The surface covered by the binder lay mainly on two neighboring stretches of the target, a DUF222 domain-containing protein from Mycobacteriaceae. In one, a helix ended in two glutamates and a leucine, followed by a glycine. In the other, a helix presented an aspartate, a tryptophan and an alanine before running into a loop that began with leucine.

The target sequence was: MGSGGVVDRQTVTAIFDALDAAADRLVGLDFDALTTPEWLVLLGRCEKVRRRLPVAEHQLINNLARQASAEELGGKLSHAIADWALTSRTEASRRSNAAADLGPRRALTGEPIAPVLAGPPPPNATARSAPSTSR

The starting design, a 71-residue minibinder, was: SLSRKRNRIFSVQVKNMQRKGYSKEEIEEILDMPEKHFSDMMATNPDLTEDQIEKAQVSIEAIRNAKKALN

Here is the predicted structure of the unmutated complex.
Amino acid sequence: MGSGGVVDRQTVTAIFDALDAAADRLVGLDFDALTTPEWLVLLGRCEKVRRRLPVAEHQLINNLARQASAEELGGKLSHAIADWALTSRTEASRRSNAAADLGPRRALTGEPIAPVLAGPPPPNATARSAPSTSR
Amino acid sequence: SLSRKRNRIFSVQVKNMQRKGYSKEEIEEILDMPEKHFSDMMATNPDLTEDQIEKAQVSIEAIRNAKKALN
């Protein structure tokens, strides 16, 4: 249990390291020996991952919005997102707005409350097109 | 300038970590994370623009400056 009060730093790092390693191996796979039903299932599994990544991203962005000072960020949140994710400011603004609308929030008392748009996030057309820099 | 802005960002982050009681060694270890992050982004993303590459490079330099200032 780390003194930071959340899932400890070591656990967070280990999870992201495992995700990175799995992603590297996934990129290197050759699917030619599989069958049509297997290809369709794996395509669905790609979609499942695509829909889950924003859940973590929204929490991170909302923590920054709530707790990081403009001085620590070097300016407004969307600019900091663009600078650290190396994406356009337009895309960073889109991500910050999505996090505010879809991500978890806390009441002023600290209690968790539902996202602004209650329910699962809608399918993300921008995530399907990989909202990254240089597109 | 971009360099001055990046140096200030990491200087403020270090000061806040010091205020929270992190040791020099802990702060250096934490700063290794953003340094690796920007390096990895350049190595794994061929689509970065010249401006984005410059931001990454200047950020790495600023992180290294912040680590030097701890000694």
């Amino acid at each position: 249990m780390g003194s930071g009060g959340v899932v400890d730093r070591q656990t967070v790092t280990a999870i992201f390291d495992a995700l990175d390693a799995a992603a590297d191996r996934l990129v290197g796979l050759d699917f030619d020996a599989l069958t049509t039903p297997e290809w369709l299932v794996l395509l669905g599994r790609c979609e499942k991952v695509r829909r889950r990544l924003p859940v973590a991203e929204h929490q991170l962005i909302n923590n920054l919005a709530r707790q990081a000072s403009a001085e620590e960020l070097g300016g407004k949140l969307s600019h900091a997102i663009a600078d650290w994710a190396l994406t356009s400011r337009t895309e960073a603004s889109r991500r910050s707005n999505a996090a505010a609308d879809l991500g978890p929030r806390r009441a002023l008392t600290g209690e968790p409350i539902a996202p602004v748009l209650a329910g699962p996030p809608p399918p993300n057309a921008t995530a399907r097109s990989a909202p990254s820099t240089s597109r | 300038s971009l360099s001055r802005k990046r140096n200030r960002i990491f200087s403020v982050q270090v000061k806040n970590m010091q205020r929270k009681g992190y040791s020099k060694e802990e702060i250096e270890e934490i700063l290794d994370m953003p340094e690796k992050h920007f390096s990895d982004m350049m190595a794994t993303n061929p689509d970065l623009t010249e401006d984005q590459i410059e931001k990454a490079q200047v950020s790495i330099e600023a992180i290294r400056n912040a680590k030097k200032a701890l000694n």

All structures and outcomes here were computed by a predictive model rather than measured, and real binding may differ.

The binder's first helix lay along target E71 through G74 and reached D83 and W84. Its second helix met W84 and L86, the following loop met L86, and its third helix met L86 and D83. Each candidate was made from the best design so far, called the reference, and compared with it. Every swap was in the binder.

Following H37→W in the second helix, predicted binding to the target was reduced. The histidine had made a hydrogen bond to the backbone of target W84, and the tryptophan did too, so the contacts did not explain the drop. The larger ring may have been harder to accommodate. The starting design remained the reference.

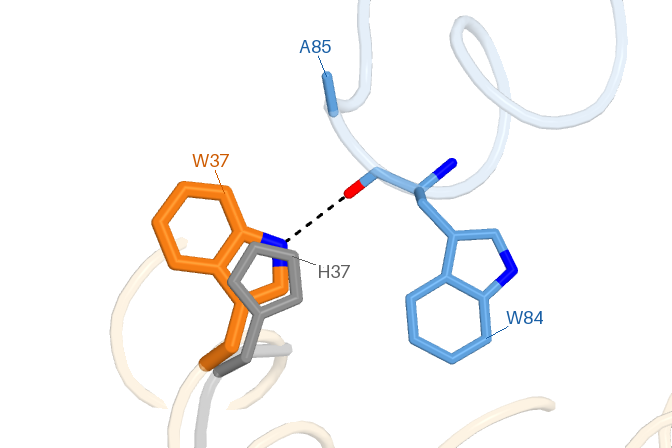
H37→W is shown with the old side chain in gray, the new one in orange, and target W84 and A85 in blue. These views use one predicted model apiece and draw its polar contacts as dashes; the description keeps to bonds found in a majority of the models.

The thing to know about N16→R, in the first helix, is that it left the modelled interaction about where it was. Asparagine had rested against target E72 and hydrogen-bonded to it. Arginine kept the packing, formed a salt bridge with E72 and hydrogen-bonded to the backbone of target Q67. Pairing charges means stripping away water and restraining flexible side chains, which may have cancelled the gain. The swap was not kept.

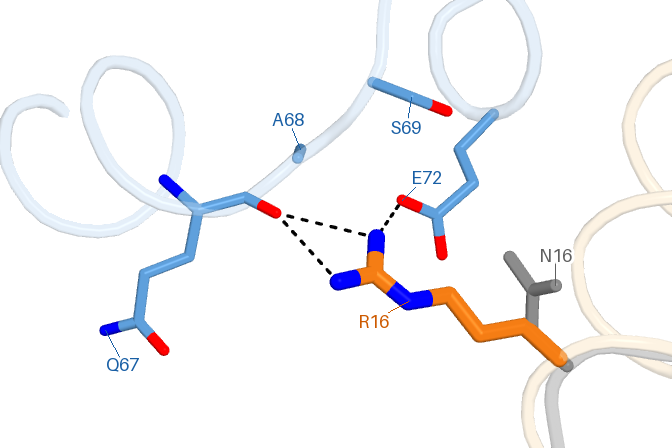
N16→R is shown with target Q67, A68, S69 and E72.

Checked in silico, R6→H with F10→Y, both in the first helix, looked like a downgrade. Arginine had lain against target D83 and formed a salt bridge with it, whereas histidine found no lasting contact, although binder K5 picked up a bridge to D83. Tyrosine met target W84 as phenylalanine had. Lost packing at position 6 was a plausible cause, but the added hydroxyl at position 10 could not be excluded. Both swaps were dropped.

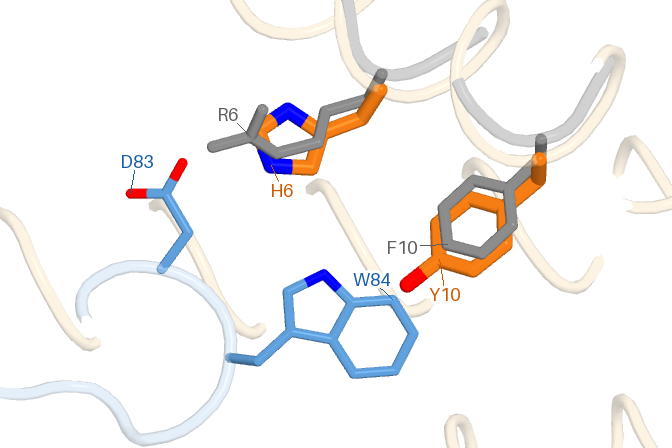
R6→H and F10→Y appear beside target D83 and W84.

With Q13→I swapped into the first helix, the design ended up a stronger predicted binder. Glutamine's hydrogen bond to the backbone of target E72 gave way to isoleucine packing against that residue, while binder I9 lost its contact with target L73. Glutamate has a nonpolar stem beneath its charged tip, and covering that stem may have been worth more than the hydrogen bond. This candidate became the reference.

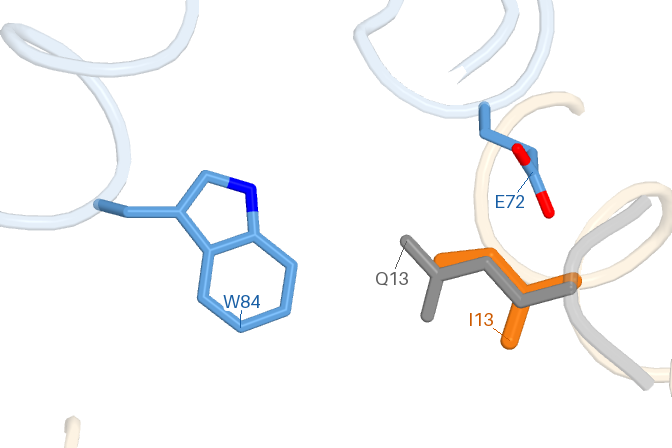
Q13→I is drawn with target E72 and W84.

The computed verdict on R6→F with V12→A, both in the first helix, was improved binding. Phenylalanine kept the packing against target D83, and binder K5 took over the salt bridge. Alanine still touched target E71 and E72, as valine had. Nearby, binder I9 regained target L73 and binder I13 reached target W84. Perhaps the helix settled closer, though neither swap could be credited alone. Both joined I13 in the new reference.

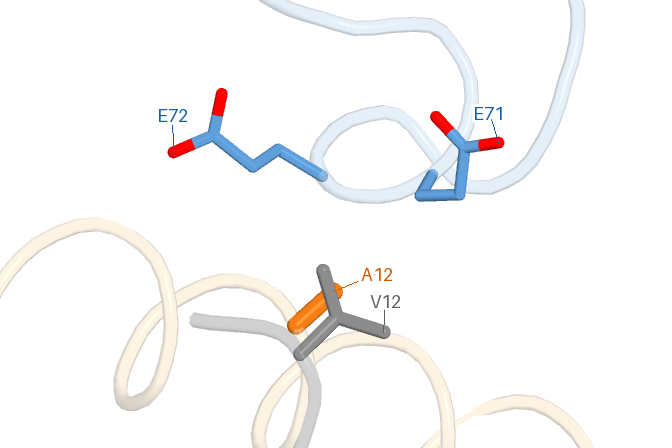
V12→A is shown next to target E71 and E72.

For the candidate with I9→V in the first helix and L48→Q in the loop, binding was expected to be weaker than the reference's. Isoleucine had rested on target L73 and G74, but valine, one carbon smaller, only grazed that stretch. Glutamine gave up leucine's hold on target L86. A new contact between binder K5 and target G74 evidently did not compensate. Either loss of nonpolar packing could have mattered, and the reference stood.

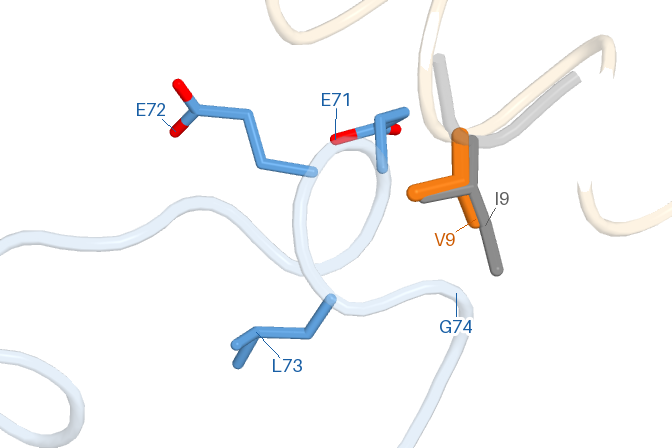
I9→V appears with target E71, E72, L73 and G74.

Following F38→A in the second helix, predicted binding was sharply reduced. The phenylalanine ring had lain against both target W84 and L86, and alanine held neither. Binder K55 also lost its packing against L86. This single swap suggested that a ring spanning the two large hydrophobic residues was central to the interface, and F38 stayed.

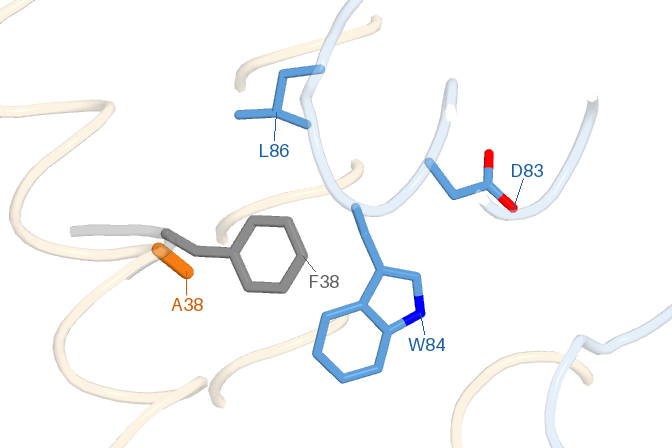
F38→A is drawn with target D83, W84 and L86.

Tried on the updated reference, N16→R left the predicted interaction essentially alone. Arginine again exchanged asparagine's hydrogen bond to target E72 for a salt bridge, kept the packing and bonded to the backbone of target Q67. Extra polar contacts had now brought no clear benefit in two backgrounds, and N16 was retained.

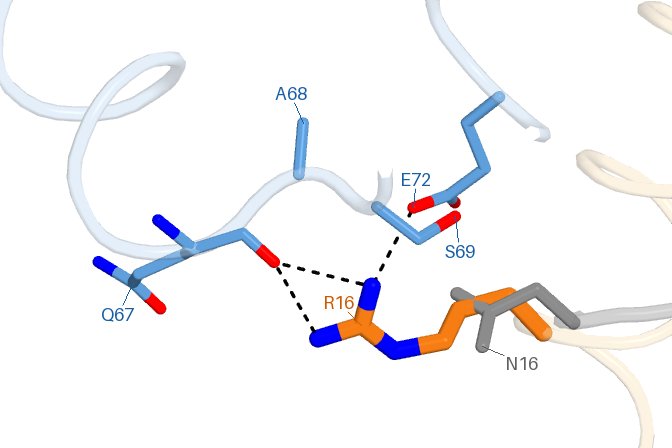
N16→R appears alongside target Q67, A68, S69 and E72.

In silico, F38→N looked like a major downgrade. Where phenylalanine had joined target W84 and L86, asparagine made no stable contact. It is larger than alanine, but short and polar, so both replacements probably lacked the same thing, a broad nonpolar surface that could reach the target. The swap was discarded.

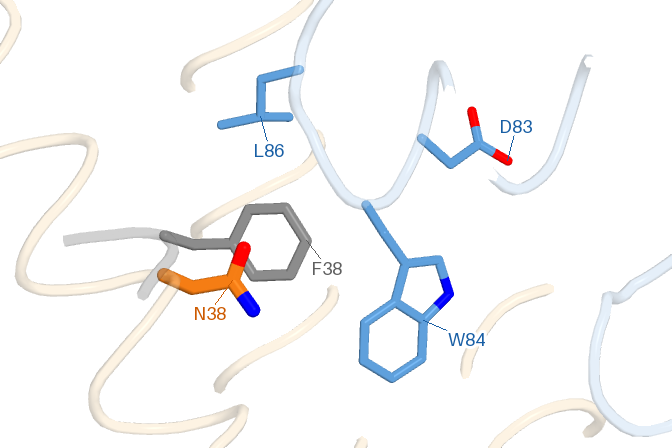
F38→N is shown beside target D83, W84 and L86.

With A12→L swapped in, the binder ended up weaker in the model. Alanine had touched both target E71 and E72, while leucine touched only E71. Binder I9 also lost target L73, and binder I13 lost target W84. A bigger side chain thus made less contact, perhaps because it propped the first helix away from the surface. Alanine stayed.

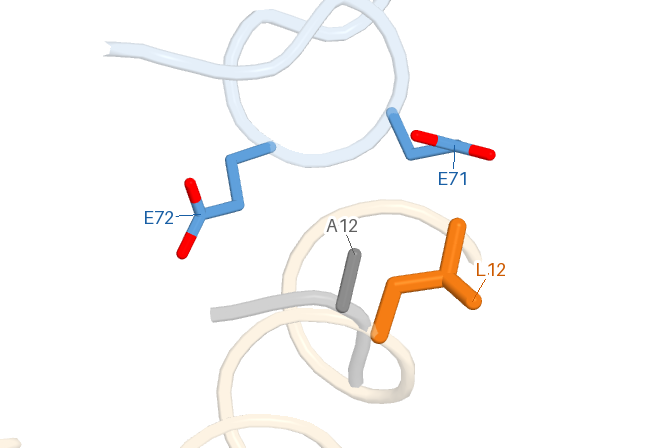
A12→L is drawn with target E71 and E72.

The predicted verdict on M41→Q in the second helix with L48→V in the loop was much worse binding. Both new residues still touched target L86, as the old ones had, but binder F38 and K55 no longer packed against it. Binder Y22 gained a hydrogen bond to target R9. Making one neighbor polar and another shorter probably loosened the hydrophobic enclosure around L86, although their shares could not be separated. Neither was kept.

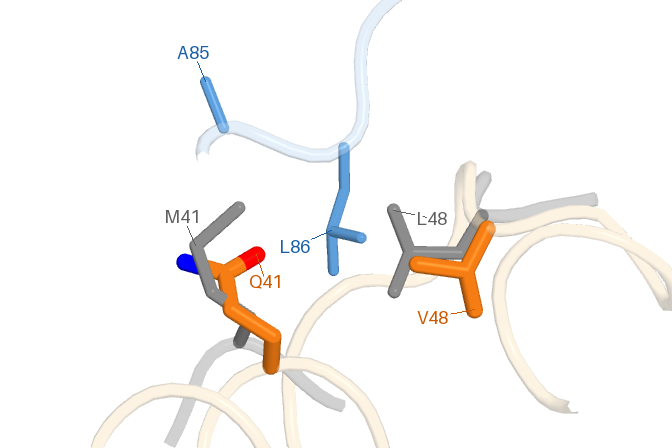
M41→Q and L48→V appear with target A85 and L86.

For the A56→G candidate, altered in the third helix, binding was expected to be on par with the reference's. Alanine and glycine each only brushed target L86, so removing the methyl group apparently cost the interface little. The reference was unchanged.

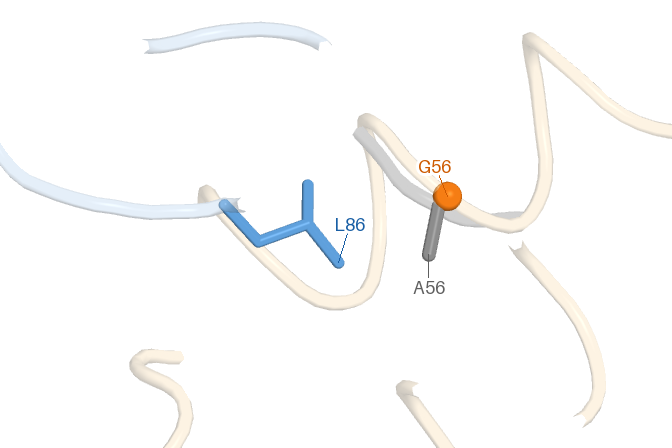
A56→G is shown next to target L86.

Following N16→Y with A56→I, modelled binding fell steeply. Tyrosine stayed against target E72 but lost asparagine's hydrogen bond. Isoleucine pressed on target L86, which alanine had only skimmed, while binder F38 and L48 both lost their packing there. The new bulk may have displaced more useful partners of L86, though the missing hydrogen bond could also have contributed. Both swaps were set aside.

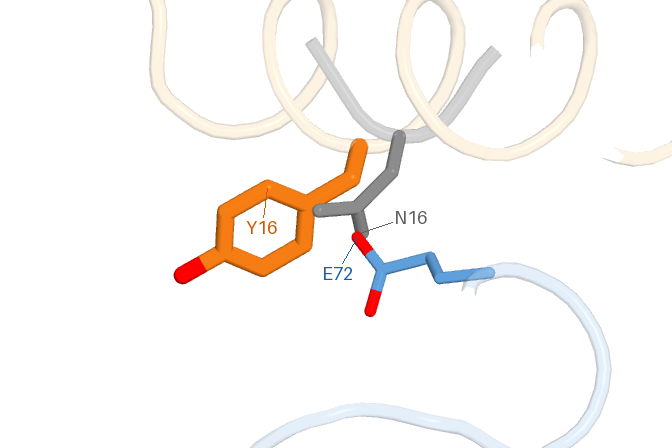
N16→Y is drawn beside target E72.

The thing to know about F10→I is that it made little difference to the predicted interaction. Isoleucine lay against target W84 just as phenylalanine had, suggesting that this contact did not require an aromatic ring. The reference kept F10.

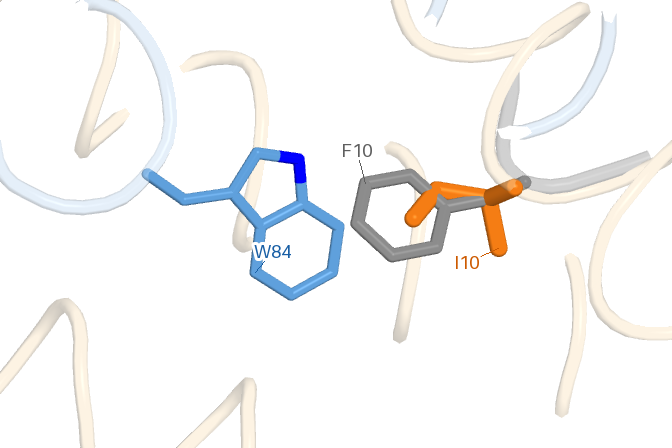
F10→I appears with target W84.

Checked computationally, I9→L looked like a step down. Isoleucine's packing against target L73 and G74 faded to glancing contacts. Binder A12 and I13 both lost target E72, and I13 also lost target W84, while binder R19 gained a salt bridge to target E71. Leucine has isoleucine's size and valine has its branching near the backbone, so the position seemed to favor both features together. I9 stayed.

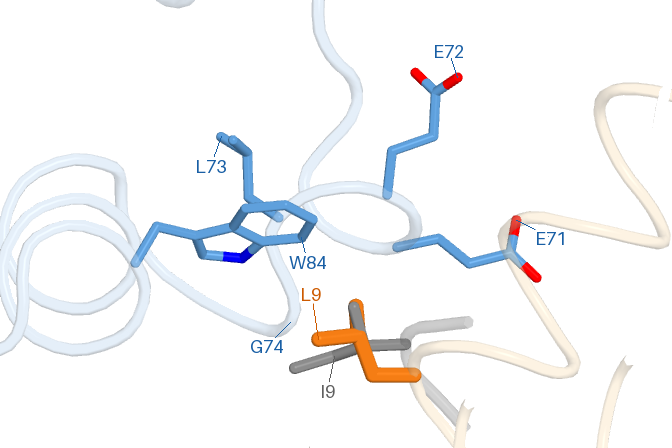
I9→L is shown with target E71, E72, L73, G74 and W84.

With A12→R in the first helix and Y22→F in a loop, the design ended up a weaker predicted binder. Arginine touched target E71, lost alanine's contact with E72 and formed a salt bridge with neither. Binder I13 lost target W84. Position 22 only grazed target R9 with either ring. The resemblance to A12→L pointed to excess bulk at position 12, without ruling out a cost from Y22→F. The reference stood.

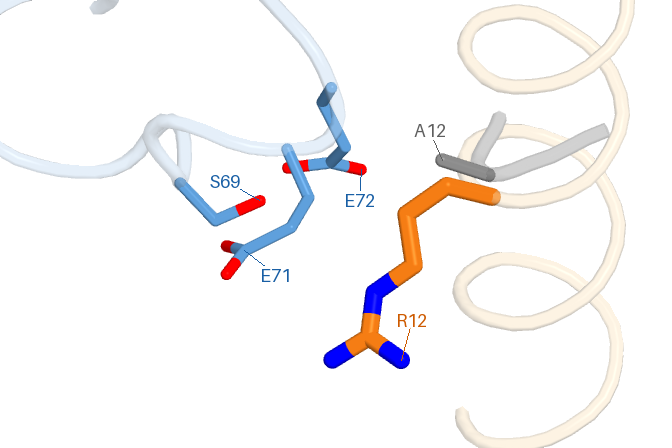
A12→R is drawn with target S69, E71 and E72.

The computed verdict on P34→A, in the second helix, was improved binding. Alanine sat against target W84 as proline had. Binder M41 gained target A85, while binder I13 lost W84, so that contact was evidently dispensable. These shifts did not clearly explain the gain, but proline constrains the backbone, and removing it may have let the helix sit more comfortably. This candidate became the reference.

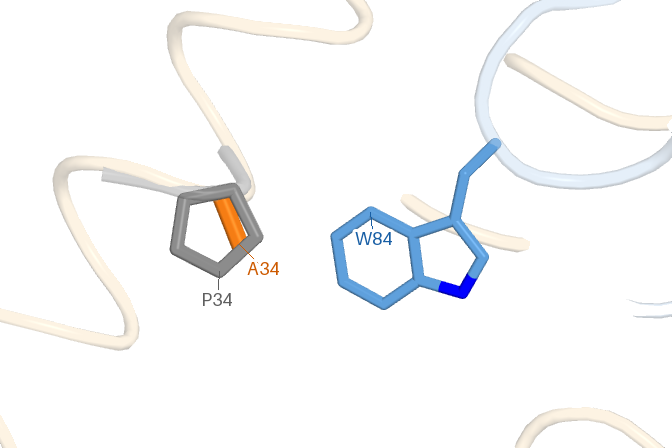
P34→A appears beside target W84.

For the A34→Q candidate, expected binding was about equal to the reference's. Glutamine kept alanine's contact with target W84, and binder H37 gained packing against the same tryptophan. Since such different side chains fared alike, the earlier gain probably owed more to removing proline than to alanine's small size. A34 was retained.

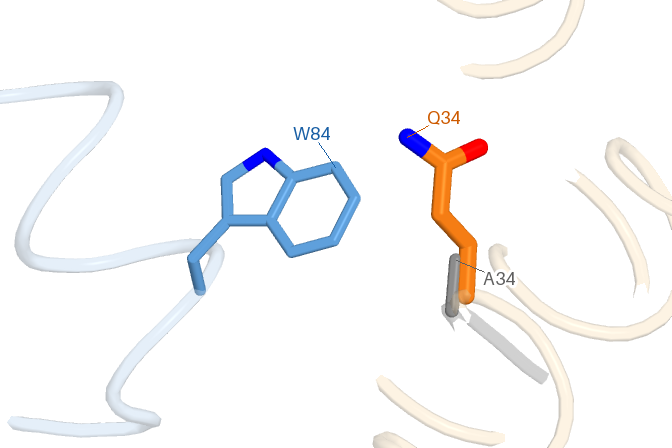
A34→Q is shown with target W84.

The best design overall carried R6→F, V12→A, Q13→I and P34→A. It was predicted to bind far better than the starting design, and its interface was modelled with confidence.

Its sequence was: SLSRKFNRIFSAIVKNMQRKGYSKEEIEEILDMAEKHFSDMMATNPDLTEDQIEKAQVSIEAIRNAKKALN

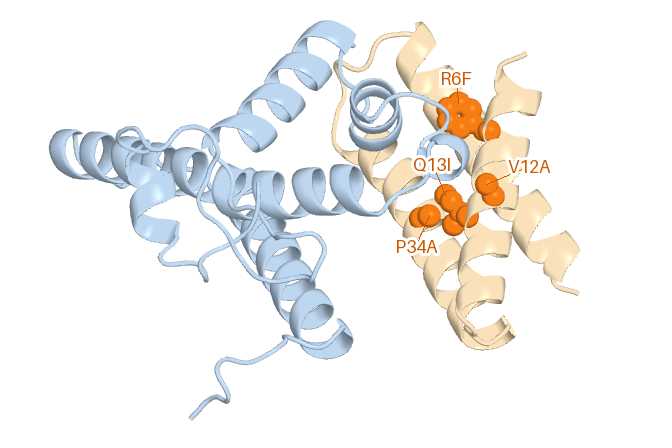
The whole final complex is shown with the target in pale blue, the binder in pale orange and the side chains that differ from the start as orange spheres.

Above all, the predictions favored nonpolar cover for target W84 and L86. Binder F38 spanned the two, while M41 and L48 flanked L86, helped by Q52, K55 and a small residue at position 56. Beside W84, position 10 accepted phenylalanine or isoleucine, position 34 did better with alanine than proline and tolerated glutamine, and position 37 preferred histidine to tryptophan.

Along the binder's first helix, the favored pattern was isoleucine at positions 9 and 13, with phenylalanine at 6 and alanine at 12, the last two having arrived together. Polar contacts completed the interface: binder K5 and K55 paired with target D83, binder N16 bonded to target E72, and binder H37 and Q52 bonded to the target backbone. Despite the acidic surface, adding arginine near the glutamates brought no predicted gain. The changes to avoid were a small or polar residue at position 38, bulk at 12 and a different shape at 9, along with, on the less certain evidence of paired swaps, shorter or more polar residues at 41 and 48, or bulk at 56 combined with tyrosine at 16.